Mutating a nanobody against an ArsR family transcriptional regulator

A leucine next to the target's C-terminus stood out in the starting model, where the nanobody's framework, CDR2 and CDR3 converged on it. The target was an ArsR family transcriptional regulator from a Candidatus Woesearchaeota archaeon. All structures were computer models, and every effect on binding was predicted from them rather than measured.

Target sequence: MSKISEEKITKIKEEILSVLYEKSPKALFTKNIADLVIRDITFTQKLLLELEKKNLVSQVSKNSKGQDYLARKRWKLNPKVYSTYQKLV

Starting nanobody: QVQLQESGGGLVEAGGSLRLSCLGSGLISSIKGMGWFRQAPGKEREFVASIRWSDGRTNYADSVKGRFTISRDNAKNTVYLQMSSLKPEDTAVYYCAGAYRILNIVWGQGTQVTVSS

The two are predicted to dock like this:
């Protein structure tokens, strides 16, 4: 875990962001993101929390009657970052 | 690291012109696009113009179409904003922005443009 190079972690974060960018404005559960980038859920959540600290992604409140066994957190791109990036690319 | 440096701001009379420059340095080969935003006192930062790096396609806010022109010099990693027919409403701090890698946005420090009547 701590042996993964910073370069490889950056590339995995870019994969996460690319998935969320393609699906924007739809929010995805942590499990769905982990499946799409082919990483374990715990590692994916760690990286999502790091991206949230940089204001690149946001958690979305779950409509969570009885969905507690799923990763409760859904994630989407920060809308301002998404809109700014779209205008530049 | 990508760094952006604006220049060319100043005071100009209404109807006048200014040319802003934005010099990019660092990992320029990863730039996806560059552009200009502006922020007037008490207002949110708003889009002005951009240029996509892969093919040079430009985009403009409706409020500046026909008056402003964005261009680039790939050899110098520089983007220009030619502003013409300036109005007092164009008074703002103008920020250069660059998108590199996915969703990584770099901002310059801003240059003041003041249009007097």

Residues were numbered sequentially along each chain, without an antibody scheme. That leucine, target Leu88, lay against binder Phe37, Ser50, Ala97 and Ala99. Further along CDR3, binder Ile102, Leu103 and Ile105 covered a largely nonpolar helical surface including target Leu17, Tyr21, Val81 and Tyr85, while binder Arg101 formed a salt bridge with target Glu14. This design served as the first lead.

1. Ile105→Met changed a CDR3 residue that rested on target Thr84 and Tyr85. The variant was predicted to bind more strongly than the current lead and replaced it. Met105 kept both contacts and added target Val81, plausibly through its longer, more flexible side chain. Binder Ile102 and Leu103 also gained backbone hydrogen bonds to target Glu14, whose salt bridge with binder Arg101 disappeared, so some benefit may have come from the loop resettling.

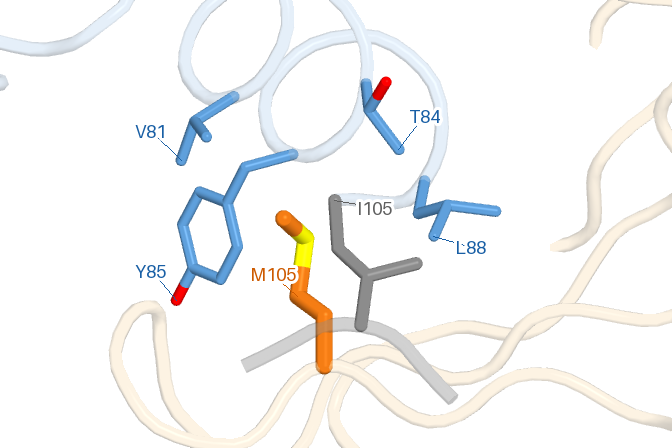
Ile105→Met, with the old side chain in gray, the new one in orange, and target Val81, Thr84, Tyr85 and Leu88 in blue. Each close-up shows one of several predicted models, with close polar atoms joined by dashes; some don't hold up in repeat predictions, and the text doesn't count them.

2. Lys32→Asp reversed the charge of a CDR1 residue that only grazed target Tyr85, Leu88 and Val89. Relative to the current lead, it greatly weakened the predicted association and was dropped. Asp32 stayed just as peripheral, but binder Ile102 lost its hydrogen bond to target Glu14 and its contact with target Tyr21, despite some new CDR3 packing elsewhere. A negative charge may have been unwelcome near the target's C-terminus, although the local contacts did not explain so large an effect.

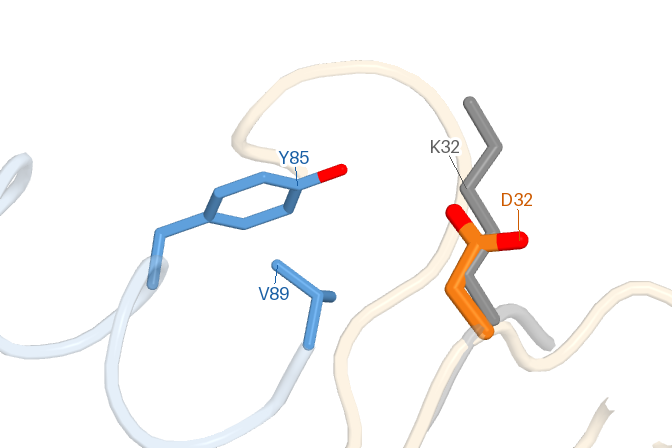
Lys32→Asp beside target Tyr85 and Val89.

3. Gly98→Pro altered a CDR3 position in faint contact with target Leu88. The result was expected to be a far poorer binder than the current lead and was set aside. No reliable placement on the target emerged. Proline restricts the backbone and removes an amide hydrogen, either of which could have distorted the base of CDR3.

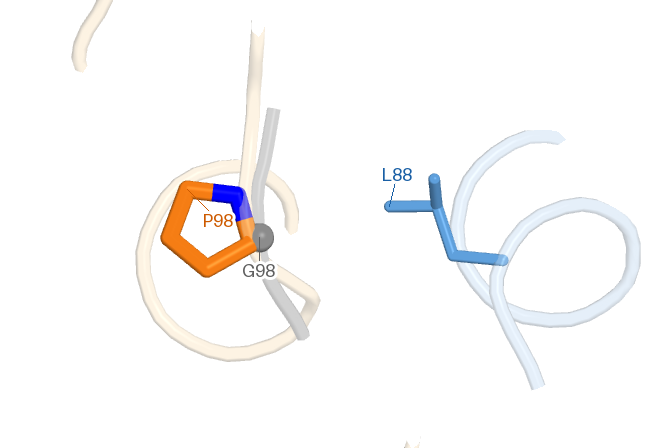
Gly98→Pro near target Leu88, with the variant superimposed on the earlier design's pose.

4. Ser50→Glu replaced a CDR2 residue that hydrogen-bonded to the backbone of target Lys87 and touched target Leu88. In predicted binding, the variant fell far short of the current lead, which was retained. The model could not dock it with confidence. A long, charged glutamate was probably a poor substitute for a small hydroxyl so close to the target's backbone.

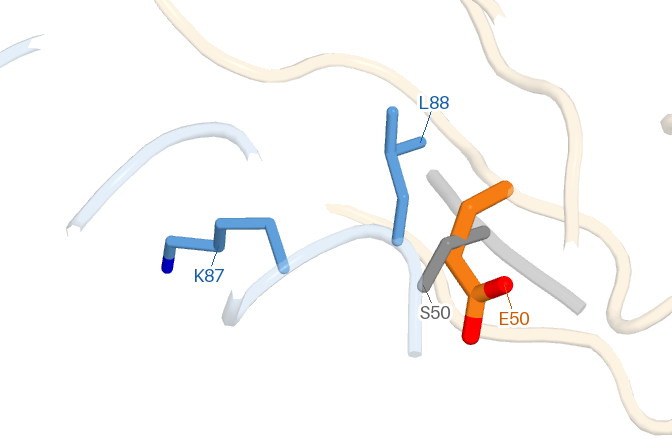
Ser50→Glu with target Lys87 and Leu88.

5. Gly33→Phe, Ser50→Leu and Ala97→Val came together, one in each CDR. Gly33 had skimmed target Leu88, Ser50 and Ala97 had pressed against it, and Ser50 had also bonded to the backbone of target Lys87. This variant was computed to bind much less strongly than the current lead and was discarded. Its position on the target was uncertain. The larger side chains may have crowded out target Leu88, but no single mutation could be blamed.

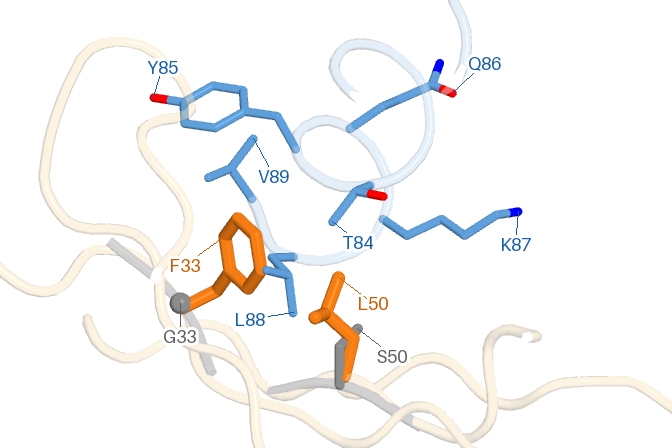
Ser50→Leu and Gly33→Phe, overlaid on the earlier design's pose, with target Thr84 through Val89.

6. Gly98→Ala added a methyl group to the CDR3 glycine at the fringe of target Leu88. The predicted association was essentially unaltered, and the current lead kept its glycine. Ala98 made the same marginal contact. Glycine itself therefore seemed dispensable, suggesting that round 3 had reflected proline's particular constraints.

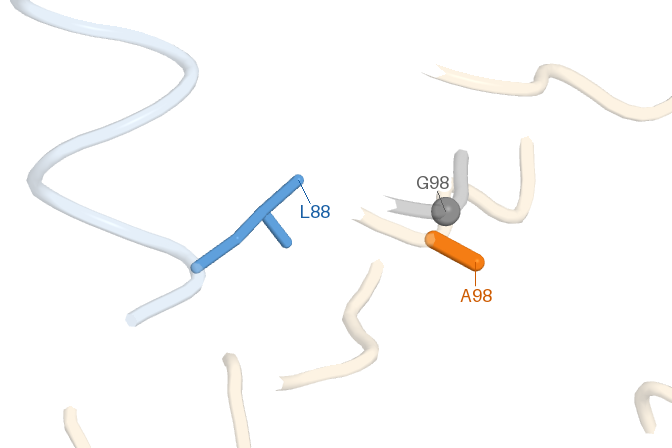
Gly98→Ala next to target Leu88.

7. Ala97→Leu enlarged a CDR3 side chain that sat against target Leu88. The prediction was for a poorer binder than the current lead, so alanine stayed. Leu97 still met target Leu88, but binder Phe37 lost contact with target Thr84, and a salt bridge between binder Glu44 and target Lys80 broke. The extra bulk may have nudged the framework away from this helix.

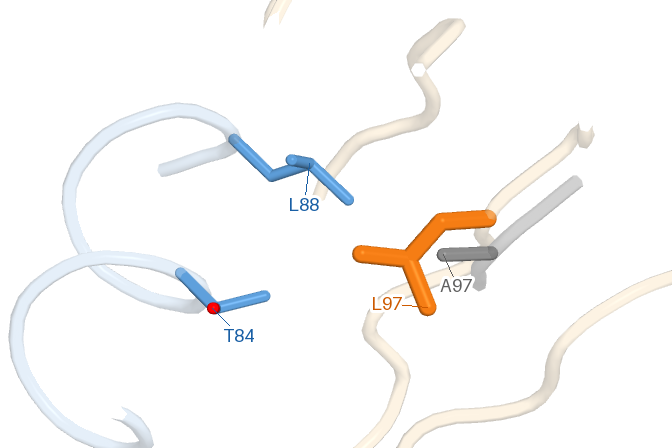
Ala97→Leu with target Thr84 and Leu88.

8. Ile102→Val shortened a CDR3 residue that contacted target Leu17, Tyr21 and Tyr85 and made a backbone hydrogen bond to target Glu14. The variant underperformed the current lead by a wide margin in modelled binding and was not kept. Val102 touched target Leu17 and Ser18, having lost both tyrosines and the hydrogen bond. The salt bridge from binder Arg101 returned without making up the difference. Valine was probably too short to span this hydrophobic patch.

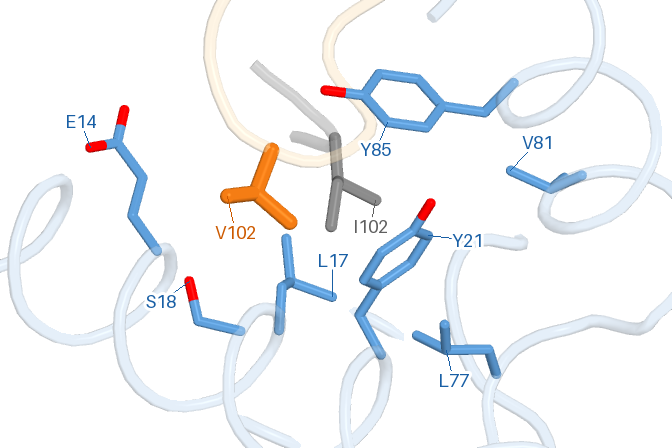
Ile102→Val among target Glu14, Leu17, Ser18, Tyr21 and Tyr85.

9. Ile102→Leu, Leu103→Gln and Met105→Ile were combined in CDR3. Ile102 had covered target Leu17, Tyr21 and Tyr85, Leu103 had met target Thr10, Lys13 and Leu17, and Met105 had lain along target Val81, Thr84 and Tyr85. The variant was predicted to bind more strongly than the current lead, and all three mutations were carried forward. Leu102 and Ile105 reproduced their predecessors' contacts. Gln103 kept the backbone hydrogen bond to target Glu14 and traded its packing for hydrogen bonds to that glutamate and to the backbone of target Thr10. These polar contacts were a plausible source of the gain, though this round did not isolate them.

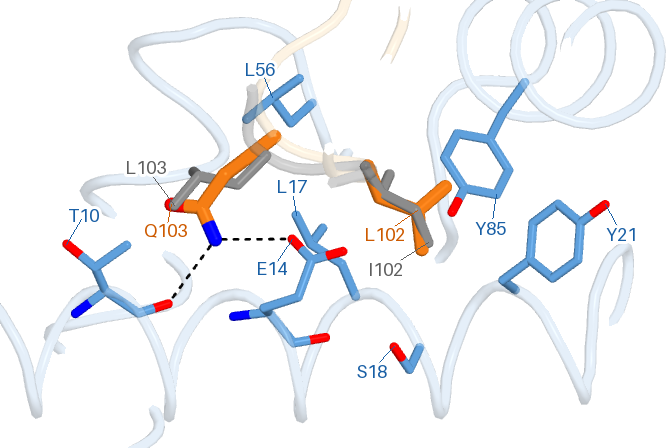
Ile102→Leu and Leu103→Gln with target Thr10, Glu14, Leu17, Tyr21 and Tyr85.

10. Gln103→Met removed the amide that bonded to target Thr10 and Glu14. It weakened the computed association relative to the current lead, so glutamine remained. Met103 lay against target Thr10, Lys13, Glu14 and Leu17, but of the hydrogen bonds only the one from its backbone survived. Nonpolar packing apparently could not repay the loss of a well-placed amide.

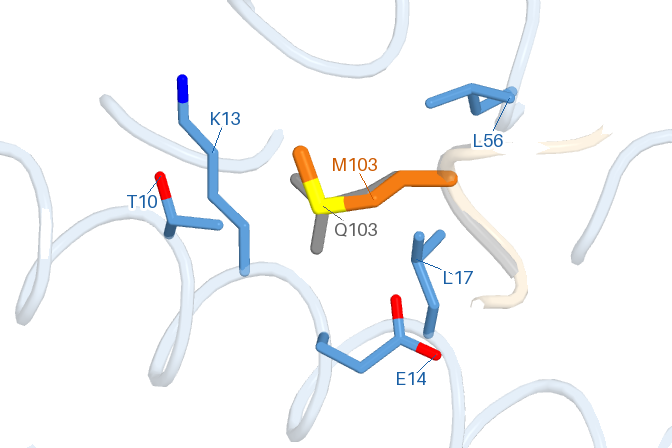
Gln103→Met with target Thr10, Lys13, Glu14, Leu17 and Leu56.

11. Arg101→Ser trimmed a CDR3 residue that leaned on target Glu14, by then without a salt bridge. The variant was expected to be a better binder than the current lead and took its place. Ser101 hardly reached target Glu14 or Tyr85, but binder Gln103 gained packing against target Lys13, Leu17 and Leu56. Removing the bulky arginine may have let the glutamine settle more deeply.

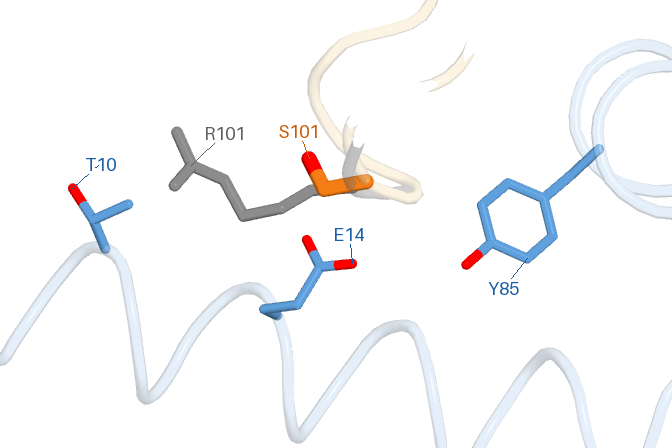
Arg101→Ser near target Thr10, Glu14 and Tyr85.

12. Ile105→Gly removed the side chain resting on target Thr84 and Tyr85. The variant trailed the current lead in predicted binding and was dropped. Gly105 made no persistent contact with the target. Together with round 1, this suggested that the position benefited from a nonpolar side chain long enough to reach the helix.

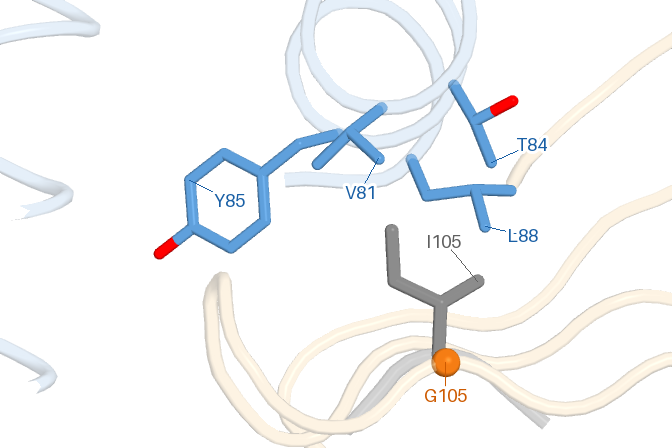
Ile105→Gly with target Val81, Thr84, Tyr85 and Leu88.

13. Gly33→Thr and Gly35→Ser in CDR1 accompanied Leu102→Ile in CDR3. Both glycines had just brushed target Leu88, while Leu102 had engaged target Glu14, Leu17, Tyr21 and Tyr85. The variant was modelled as binding far less strongly than the current lead, and none of its mutations was kept. Ile102 preserved the leucine's contacts. Thr33 touched target Leu88 and hydrogen-bonded to the backbone of target Val89, and Ser35 bonded to that of target Lys87. However, binder Ser50 lost its own bond to target Lys87, and binder Phe37 and Lys32 lost target Leu88 and Val89, respectively. The CDR1 side chains may have displaced better interactions, although the three mutations were not separated.

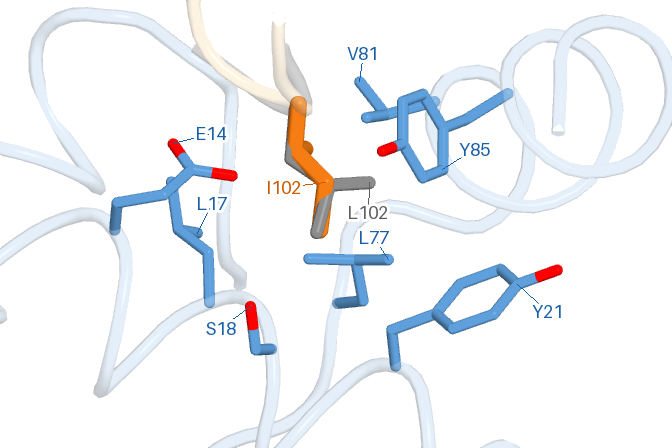
Leu102→Ile among target Glu14, Leu17, Tyr21 and Tyr85.

14. Gly35→Leu placed a large side chain where CDR1 had scarcely met target Leu88. It sharply weakened the predicted association, and the current lead stood. Leu35 contacted target Thr84, Lys87 and Leu88, but binder Phe37 and Ser50 both came away from target Leu88, and binder Lys32 from target Val89. The glycine had probably provided room that the target's leucine needed.

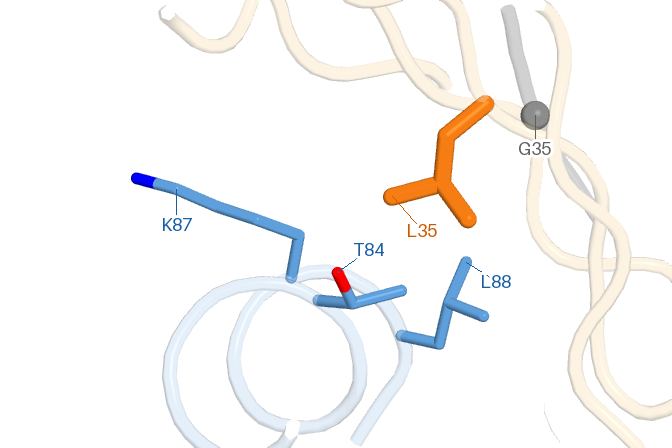
Gly35→Leu with target Thr84, Lys87 and Leu88.

15. Gln103→Ile replaced a residue that now combined hydrogen bonds to target Thr10 and Glu14 with packing against target Lys13, Leu17 and Leu56. The prediction was for a much poorer binder than the current lead, and the mutation was rejected. Ile103 retained the packing but none of the hydrogen bonds, and binder Leu102 also lost its backbone bond to target Glu14. Branching close to the backbone may have disturbed the loop, which would explain a heavier penalty than methionine had incurred.

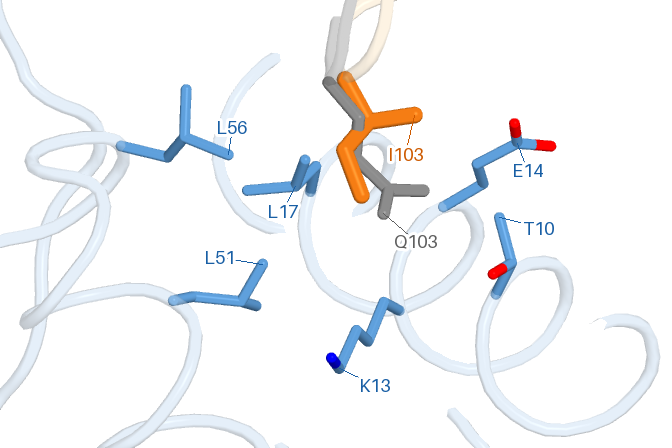
Gln103→Ile with target Thr10, Lys13, Glu14, Leu17 and Leu56.

16. Ala97→Arg changed a residue that by this stage only lightly touched target Leu88. In computed binding, the variant greatly underperformed the current lead and was discarded. No dependable bound arrangement was found. As with leucine in round 7, size was a likely problem, perhaps compounded by a charge in nonpolar surroundings.

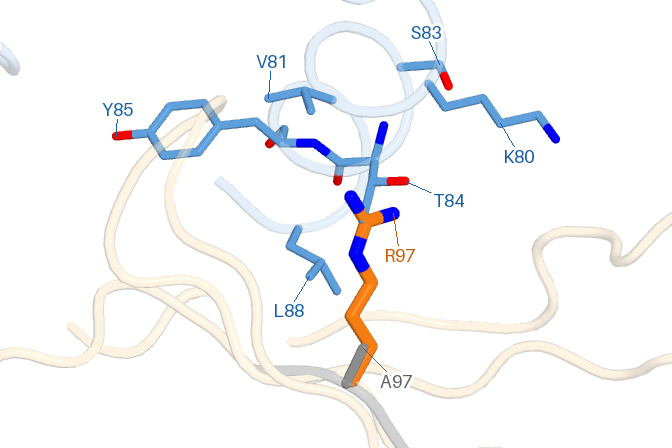
Ala97→Arg, superimposed on the earlier design's pose, with target Lys80, Val81, Thr84, Tyr85 and Leu88.

17. Ala97→Gly took away the methyl group at the edge of target Leu88. The variant was predicted to bind about as strongly as the current lead, which stayed unchanged. Gly97 remained in similarly slight contact. Leaving space seemed to matter more here than any packing that alanine supplied.

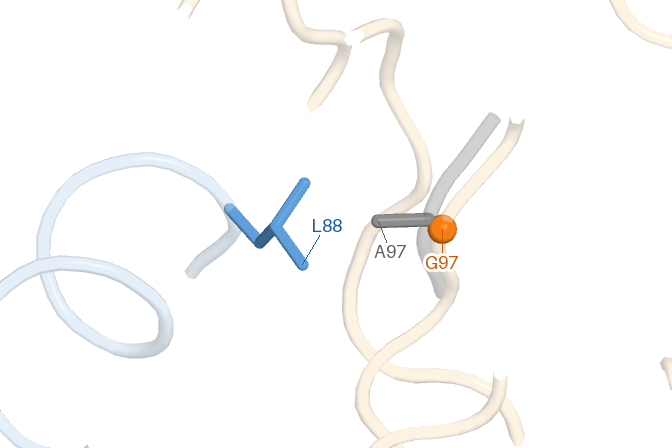
Ala97→Gly next to target Leu88.

The best design overall was the lead established in round 11, predicted to bind far better than the starting nanobody. It carried Arg101→Ser, Ile102→Leu and Leu103→Gln, position 105 having returned to its original isoleucine.

Final nanobody: QVQLQESGGGLVEAGGSLRLSCLGSGLISSIKGMGWFRQAPGKEREFVASIRWSDGRTNYADSVKGRFTISRDNAKNTVYLQMSSLKPEDTAVYYCAGAYSLQNIVWGQGTQVTVSS

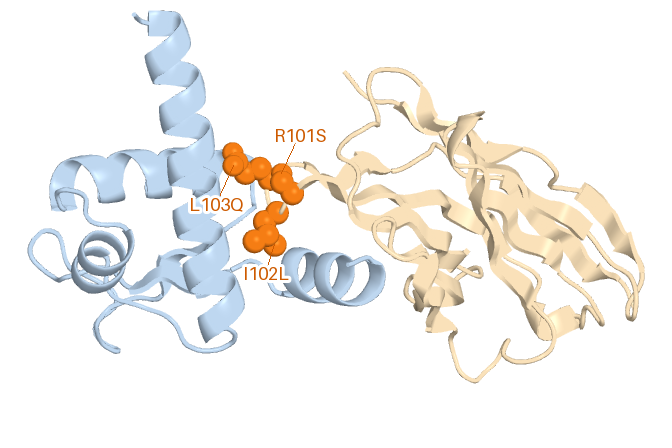
The whole final complex, with the target in pale blue, the binder in pale orange and the side chains that differ from the start as orange spheres.

Against this target, the predictions favored a CDR3 that paired hydrophobic packing with specific hydrogen bonds. Binder position 102 needed the reach of leucine or isoleucine to cover target Leu17, Tyr21 and Tyr85, where valine fell short. At binder position 103, glutamine bonding to target Thr10 and Glu14 was preferred over methionine or isoleucine, and the backbones of both positions held that same glutamate. Serine was favored over arginine at binder position 101. Position 105 called for a substantial nonpolar side chain against target Thr84 and Tyr85, with methionine ahead of isoleucine in their only direct comparison.

Around target Leu88, the predictions favored leaving room. Binder Phe37, Ser50 and Ala99 cradled it, with Ser50 bonded to the backbone of target Lys87 and binder Phe47 and Trp107 supporting the same helix. The preferred binder kept glycine at 35, glycine or alanine at 97 and 98, and lysine rather than aspartate at 32. It also kept glycine at 33, though that was varied only in combination. The changes to avoid were proline at 98, glutamate at 50 and bulk at 35 or 97, since even side chains that added contacts in this pocket could lower predicted binding.